The target is a response regulator from Brevibacillus, possibly a single domain of the full protein. All structures and binding effects described here are predicted by computation; none has been measured.

Target sequence: MNVIIVDDEPLALRRMARMLARVGGLNIQGQYREPRMALDKIVQAPPQAVFLDIQMPERNGIELAERILQEHPDTAIIFVTAYDEYAIKAFELNALDYLLKPIQYDRL

Starting design, an 89-residue minibinder: MRWLSKEEIQEALLAIALEIVARGRPARIEMEPPPGLEISVAKGGRVFVIQLPKDATYKLEKVGENVYRITVRDKDGRVYTYIMRIRYQ

The two are predicted to dock like this:
Amino acid sequence: MNVIIVDDEPLALRRMARMLARVGGLNIQGQYREPRMALDKIVQAPPQAVFLDIQMPERNGIELAERILQEHPDTAIIFVTAYDEYAIKAFELNALDYLLKPIQYDRL
Amino acid sequence: MRWLSKEEIQEALLAIALEIVARGRPARIEMEPPPGLEISVAKGGRVFVIQLPKDATYKLEKVGENVYRITVRDKDGRVYTYIMRIRYQ
Repeated sequence: MNVIIVDDEPLALRRMARMLARVGGLNIQGQYREPRMALDKIVQAPPQAVFLDIQMPERNGIELAERILQEHPDTAIIFVTAYDEYAIKAFELNALDYLLKPIQYDRL
Repeated sequence: MRWLSKEEIQEALLAIALEIVARGRPARIEMEPPPGLEISVAKGGRVFVIQLPKDATYKLEKVGENVYRITVRDKDGRVYTYIMRIRYQ
């Protein structure tokens, strides 16, 4: 399975690459720190999955995910995020309708 | 079946997500009870979000075809159990 990793932190890229190597059966086509460079490669040679950090500084990973899905709607997008602090992730996830949008227990 | 670190359960959940992708069919993940645990799939099974608490340990057990039990032990020693079901469409 061909995959691409996008994260603006070099150490985070290395950690993710190590984790994916342990999972096995993957070919890491590339690792990118800049969303534009990643998008150019994805359009040219689409992977089966793209691993993103949702909180990339210049453009959030949600915008990159939208562009990828517009060009290659069958590409899977996998966000792996830190839980260490309360982030604005719920707000960004609602903008892309990622998760949980259906009916939850909160509707009562 | 031993207690897993955050990193080890992330690897296991990632492997499950990639197996879903490899099937090439839309899927959704259902959690019971609804989570205080942030493992989610959206938009027909093409977008996955994996977010786990920092100071917990986990068990992951396959208990059926496309059915997993996730057990979480928090920093205070409290234990919570969730059933994760994968439904292909």

The binder sits on the target mainly through one helix and one strand. On its first helix, L14, A15, L18 and V21 cover a hydrophobic patch formed by target M1, M19, L20, V23, L26, F51, A76 and I78, while E11 forms a salt bridge with target R22. Its third strand and the preceding loop extend the target's sheet, with R46, F48 and I50 making backbone hydrogen bonds along target I77, F79 and T81. Between them, binder V47 and V49 rest on target F79. Farther along, binder Q51, P53 and K54 meet the target at Y83 and D84.

Every substitution is in the binder and is made on the incumbent, the best design so far.

## Trial 1: V47→L

V47→L lowers predicted affinity, and the starting design remains the incumbent. In the pairing strand, valine lies against target I77 and F79, whereas the leucine variant cannot be placed reliably on the target. A compact, β-branched residue may suit both the strand and the available space better, though there are no new contacts to check this against.

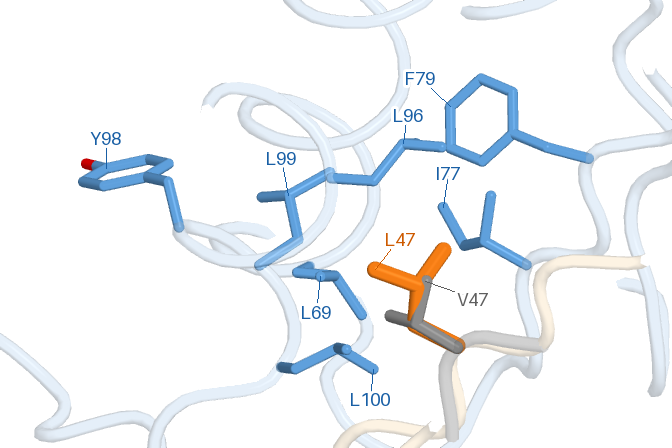
V47→L near target I77, F79 and L99, with the old side chain in gray, the new one in orange and target residues in blue. Dashes in these pictures mark polar contacts in a single prediction; the text goes by what most predictions agree on, which may be fewer bonds.

## Trial 2: V49→L

With V49→L, predicted affinity is about the same. The pose shifts, and this strand position trades its contacts with target F79 and L99 for one with L100. Exchanging one hydrophobic resting place for another plausibly evens out. The incumbent keeps valine.

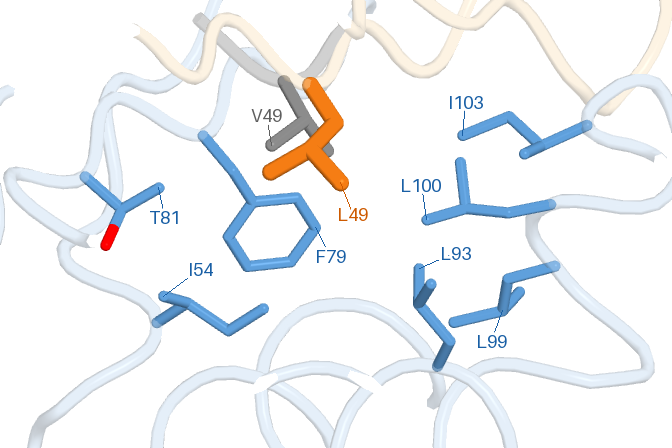
V49→L among target F79, L99 and L100.

## Trial 3: E38→P

Predicted affinity is higher with E38→P, which is carried forward. Neither residue at this loop position holds a steady contact with the target. The binder shifts, its Q51 reaching target I88 as its V47 leaves target I77. Proline restricts backbone motion and may favor a useful loop shape, but the contacts alone do not explain the gain.

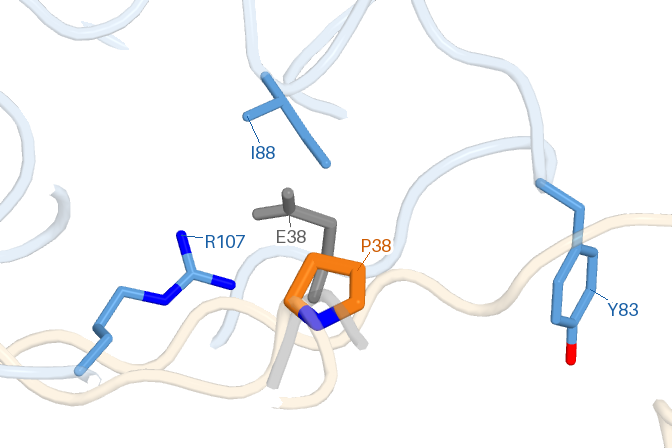
E38→P with target Y83, I88 and R107.

## Trial 4: I50→E

I50→E gives far lower predicted affinity and is dropped. The backbone of binder I50 hydrogen-bonds to target F79 and T81; with glutamate, no dependable binding arrangement emerges. Glutamate favors strands less than isoleucine does, and its charge is costly to bury, so it probably disrupts the pairing.

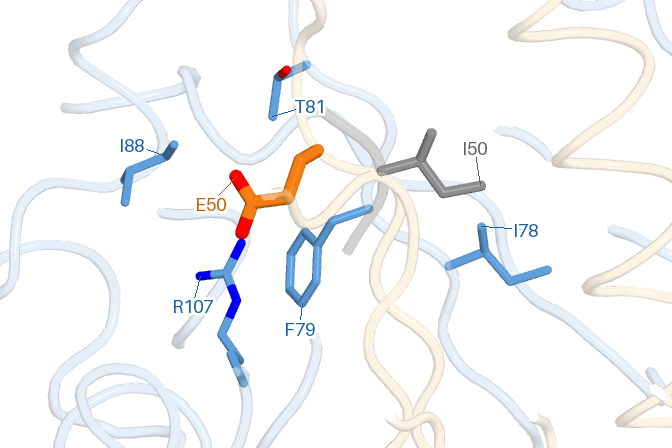
I50→E, laid onto the incumbent's pose, beside target I78, F79 and T81.

## Trial 5: Q10→A/Q51→K

Together, Q10→A/Q51→K leave predicted affinity essentially unchanged. On the helix, A10 still touches target M19 but lacks glutamine's packing and hydrogen bond with target Y83. On the strand, K51 keeps target T81 and exchanges I88 for Y83. Binder R46, V47 and I50 gain contacts with target P73, L69 and I78, respectively. Gains may offset losses, and neither substitution is kept.

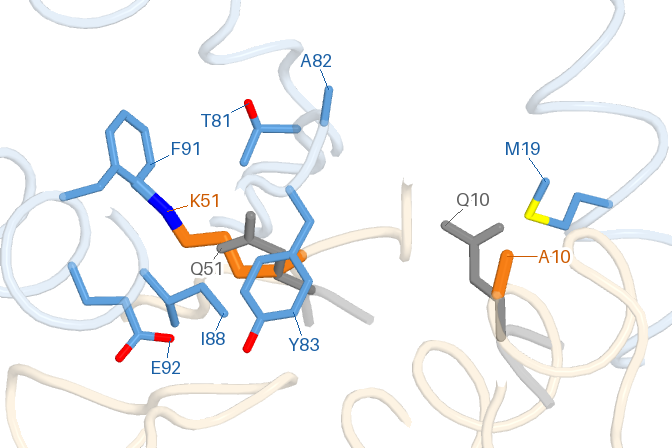
Q10→A/Q51→K around target M19, T81, Y83 and I88.

## Trial 6: V21→A

The V21→A variant has lower predicted affinity, so valine stays. From the binder helix, valine covers target M1 and A76, while alanine only grazes A76. Binder Q51 also loses target I88. A lone methyl group is probably too small to cover this end of the hydrophobic patch.

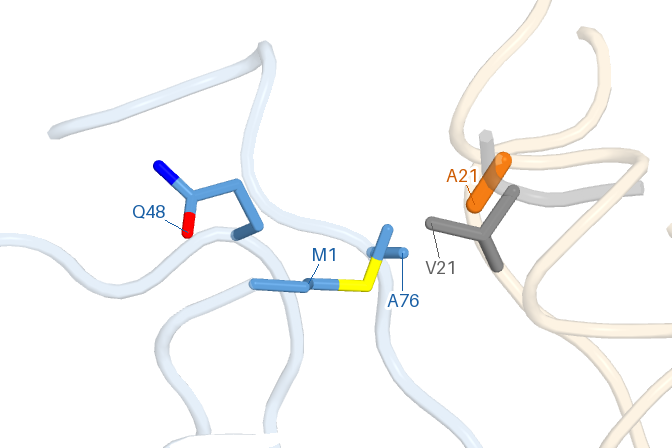
V21→A opposite target M1, Q48 and A76.

## Trial 7: M31→I/S40→L

M31→I/S40→L makes no appreciable difference to predicted affinity. The positions lie on the binder's first and second strands, and neither steadily touches the target in the incumbent or the variant. A salt bridge appears between binder K43 and target D97 without evident benefit. The incumbent stands.

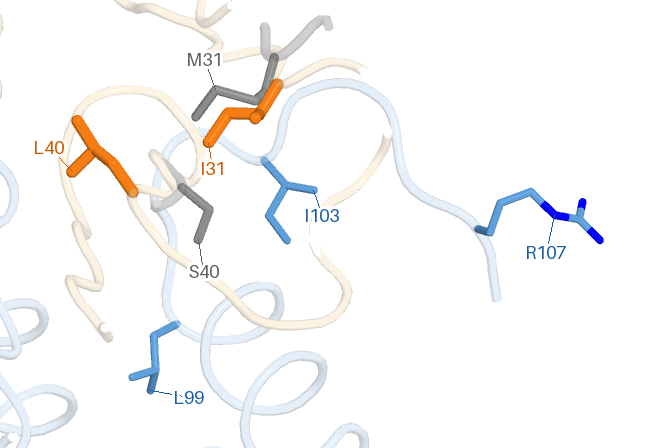
M31→I/S40→L with target L99, I103 and R107.

## Trial 8: S40→W

Predicted affinity holds level with S40→W, and serine is retained. Despite its size, tryptophan finds no lasting partner on the target, although binder V47 regains target I77. Extra hydrophobic surface seems to offer little where it has nothing to cover.

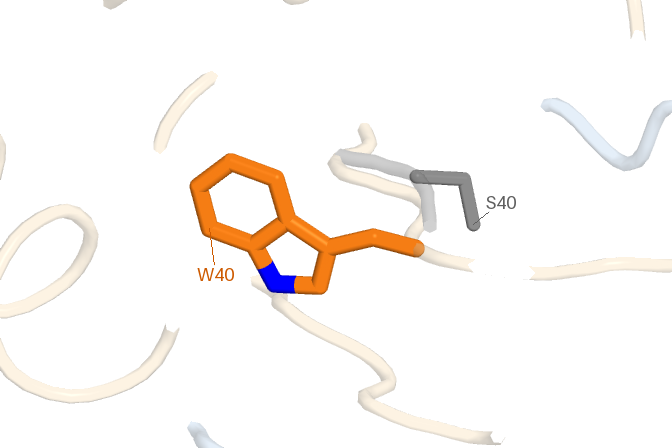
S40→W, with the old binder laid onto the new pose and no target residue near enough to draw.

## Trial 9: S40→E

S40→E brings lower predicted affinity and is set aside. Unlike serine, glutamate reaches the target, settling against L93. Since leucine and tryptophan are tolerated here, size is an unlikely cause. More plausibly, a carboxylate is poorly accommodated beside a nonpolar side chain.

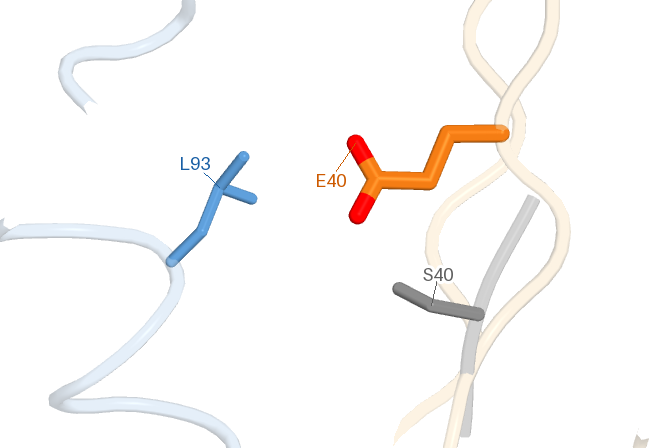
S40→E near target L93, with the old binder laid onto the new pose.

## Trial 10: K54→Y

After K54→Y, predicted affinity is much as before. The loop lysine lies against target D84, whereas tyrosine only brushes target A82. The pose moves, and binder R46 stops packing against target D74. The ring finds little to bury, and the lysine contact appears dispensable. The substitution is not kept.

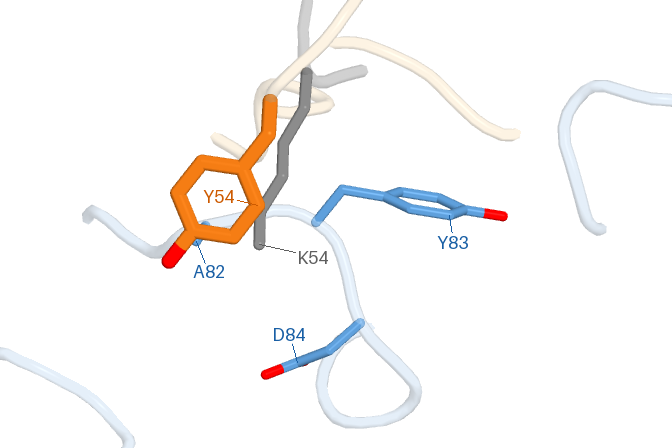
K54→Y beside target A82, Y83 and D84.

## Trial 11: L18→R/I50→T

Predicted affinity is lower for L18→R/I50→T, and both are discarded. On the helix, R18 keeps target L26 but loses F51, instead touching target M1 and hydrogen-bonding to the backbone of V23 and G24. On the strand, T50 keeps the backbone bond to target F79 and loses the one to T81. Either charge in the hydrophobic patch or shorter strand pairing could be responsible; this trial cannot separate them.

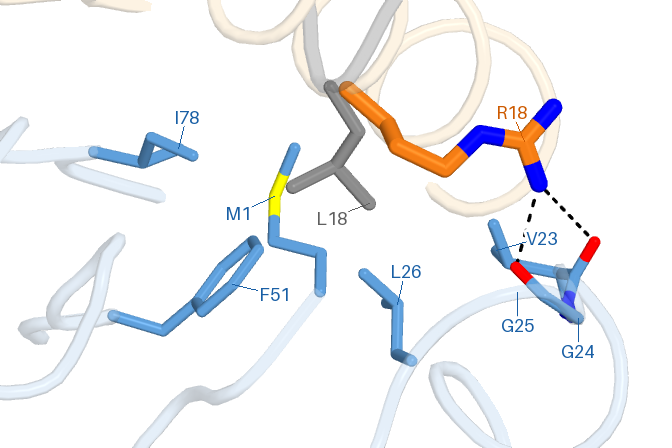
L18→R among target M1, V23, G24, L26 and F51.

## Trial 12: R46→M

R46→M lowers predicted affinity, so arginine remains. In the loop before the pairing strand, arginine forms a salt bridge with target D74 and a hydrogen bond to the backbone of target P73. Methionine preserves the backbone pairing with target I77 but rests on A76 instead. Binder G45 picks up a backbone bond to target P73, and binder K54 loses target D84. Arginine's polar tip probably suits this target loop better than a nonpolar one.

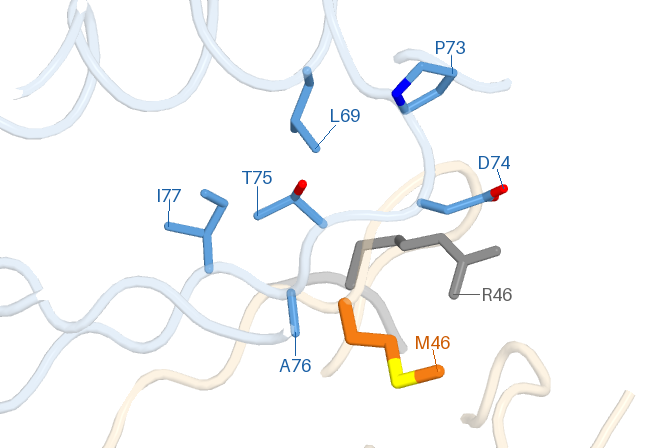
R46→M near target P73, D74, A76 and I77.

## Trial 13: L14→I

With L14→I, predicted affinity is higher, and the variant becomes the incumbent. Leucine at this helix position contacts target M16, M19 and F51. In a shifted pose, isoleucine keeps F51 and reaches target V80, while binder Q51 leaves target I88. The two side chains are isomers, so the gain likely reflects shape, with the earlier branch fitting better against the target's sheet.

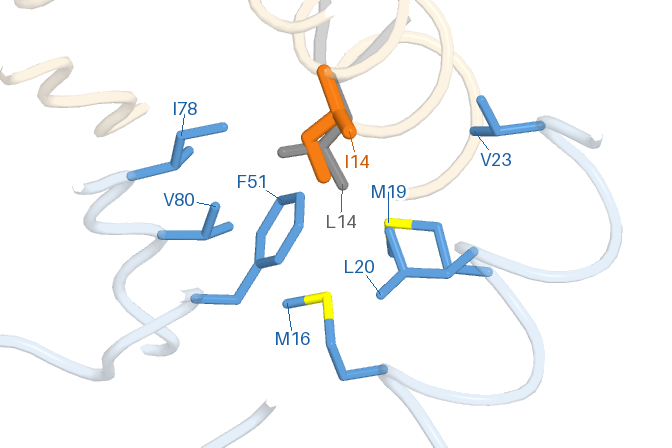
L14→I amid target M16, M19, F51 and V80.

## Trial 14: G44→S/V49→L

G44→S/V49→L gives higher predicted affinity, and both are carried forward. On the second strand, serine touches target L100 where glycine had no steady partner. Binder position 49 moves from target F79 to L96. As the pose adjusts, binder L37, R46 and Q51 gain target Y86, T75 and K89, respectively. Broader contact may explain the gain. V49→L alone is neutral in trial 2, but that background differs, so serine cannot take sole credit.

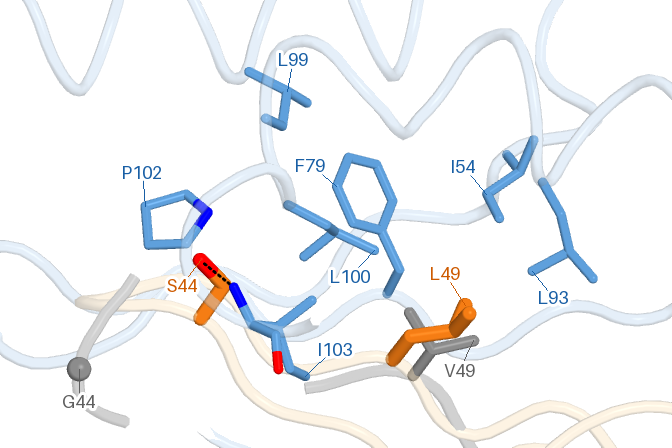
G44→S/V49→L with target F79, L93, L99 and L100.

## Trial 15: V21→L

V21→L leaves predicted affinity about where it was and is not adopted. Leucine holds target A76 but loses M1. Binder L18 loses target M1 and I78, and binder R46 loses its salt bridge, while binder K6 and K54 gain contacts around target A82 and Y83. Alongside the alanine result, this suggests that valine already supplies enough bulk.

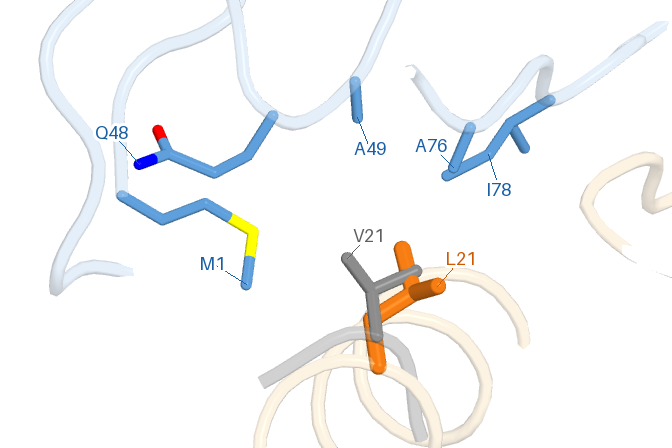
V21→L opposite target M1, A76 and I78.

## Trial 16: K54→A

There is no clear change in predicted affinity with K54→A. In the incumbent, lysine forms a salt bridge with target D84, which alanine scarcely reaches. Binder R46 also loses its bridge to target D74 and its contact with T75, and binder Q51 leaves target K89. These salt bridges may be worth little because water competes for the charges. The incumbent is unchanged.

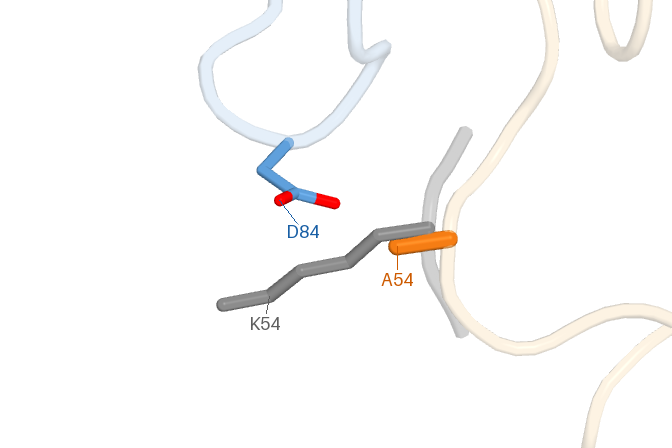
K54→A beside target D84.

## Trial 17: K6→L

The K6→L variant has higher predicted affinity and takes over as the incumbent. Near the start of the helix, lysine only skims target T81, A82 and Y83, whereas leucine settles onto A82. Binder E7 gains a salt bridge with target R18 and contact with M19, and binder Q10 leaves M19 to hydrogen-bond with target R15. Binder L37 loses target Y86, and the R46 bridge to target D74 goes. Nonpolar packing against alanine may help seat this end of the helix.

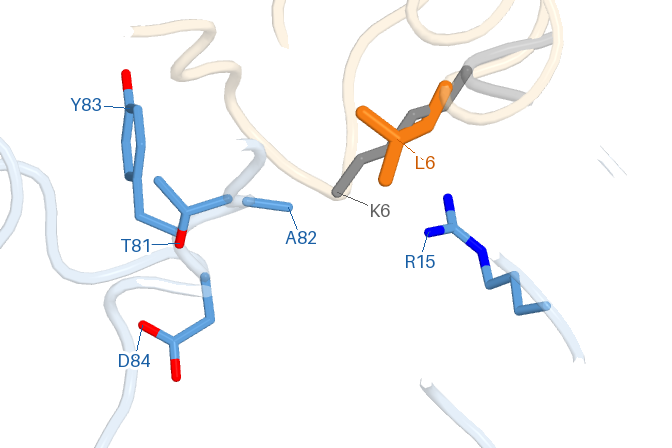
K6→L near target R15, T81, A82 and Y83.

## Trial 18: K54→I

Predicted affinity stays about equal with K54→I, which is not kept. Both residues lie against target A82 and Y83 and share a backbone hydrogen bond with Y83. Isoleucine adds target D84, binder L49 touches target L96, and binder K75 hydrogen-bonds to target Y86. With tyrosine and alanine also tolerated, side-chain identity seems to matter little here.

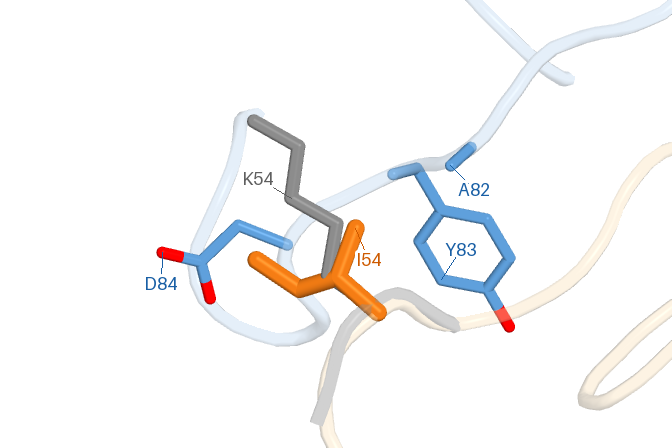
K54→I alongside target A82, Y83 and D84.

## Trial 19: Q51→K

Q51→K has little effect on predicted affinity, and glutamine stays. Lysine at this strand position keeps contact with target Y83, gives up T81 and finds no salt bridge. As in trial 5, either long polar side chain appears adequate.

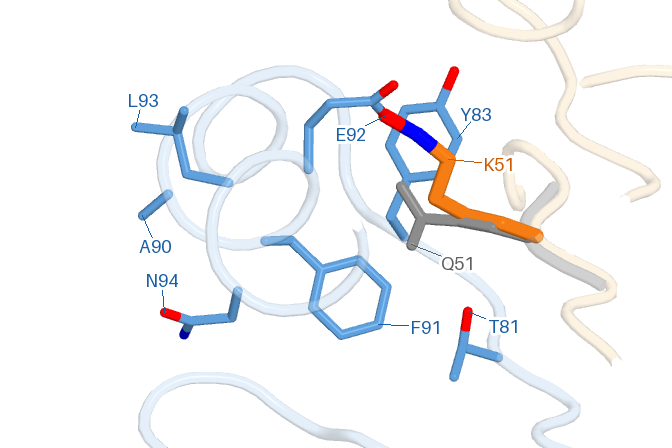
Q51→K with target T81, Y83, F91 and E92.

## The best design and what the target favors

The best design carries K6→L/L14→I/E38→P/G44→S/V49→L. Its predicted affinity is far higher than that of the start, and its interface is modelled with confidence.

Final sequence: MRWLSLEEIQEALIAIALEIVARGRPARIEMEPPPGLPISVAKSGRVFLIQLPKDATYKLEKVGENVYRITVRDKDGRVYTYIMRIRYQ

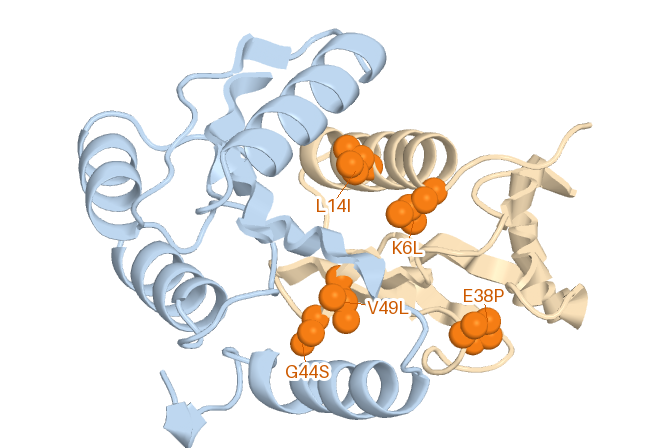
The whole final complex, with the target in pale blue, the binder in pale orange and side chains that differ from the start as orange spheres.

The predictions favor a binder that extends the target's sheet, with the backbones of R46, F48, I50, L52 and K54 pairing along target I77, F79, T81 and Y83. Hydrophobic, β-branched residues suit this strand, particularly valine at 47 and isoleucine at 50. At binder position 46, arginine is preferred to methionine beside the target loop around D74, although its salt bridge appears dispensable.

They also favor a nonpolar helix face over target F51 and its neighbors. This means leucine at binder position 6 against target A82, isoleucine at 14 against F51 and V80, leucine at 18 against L26 and F51, and valine or leucine at 21 against A76. Binder E7 and E11 flank that face and pair with target arginines. Proline at binder position 38 helps, as does S44 together with L49, while positions 51 and 54 tolerate the alternatives tried.

The change most strongly disfavored in the predictions is glutamate at binder position 50. They also argue against glutamate at 40, leucine at 47, alanine at 21, and arginine at 18 combined with threonine at 50.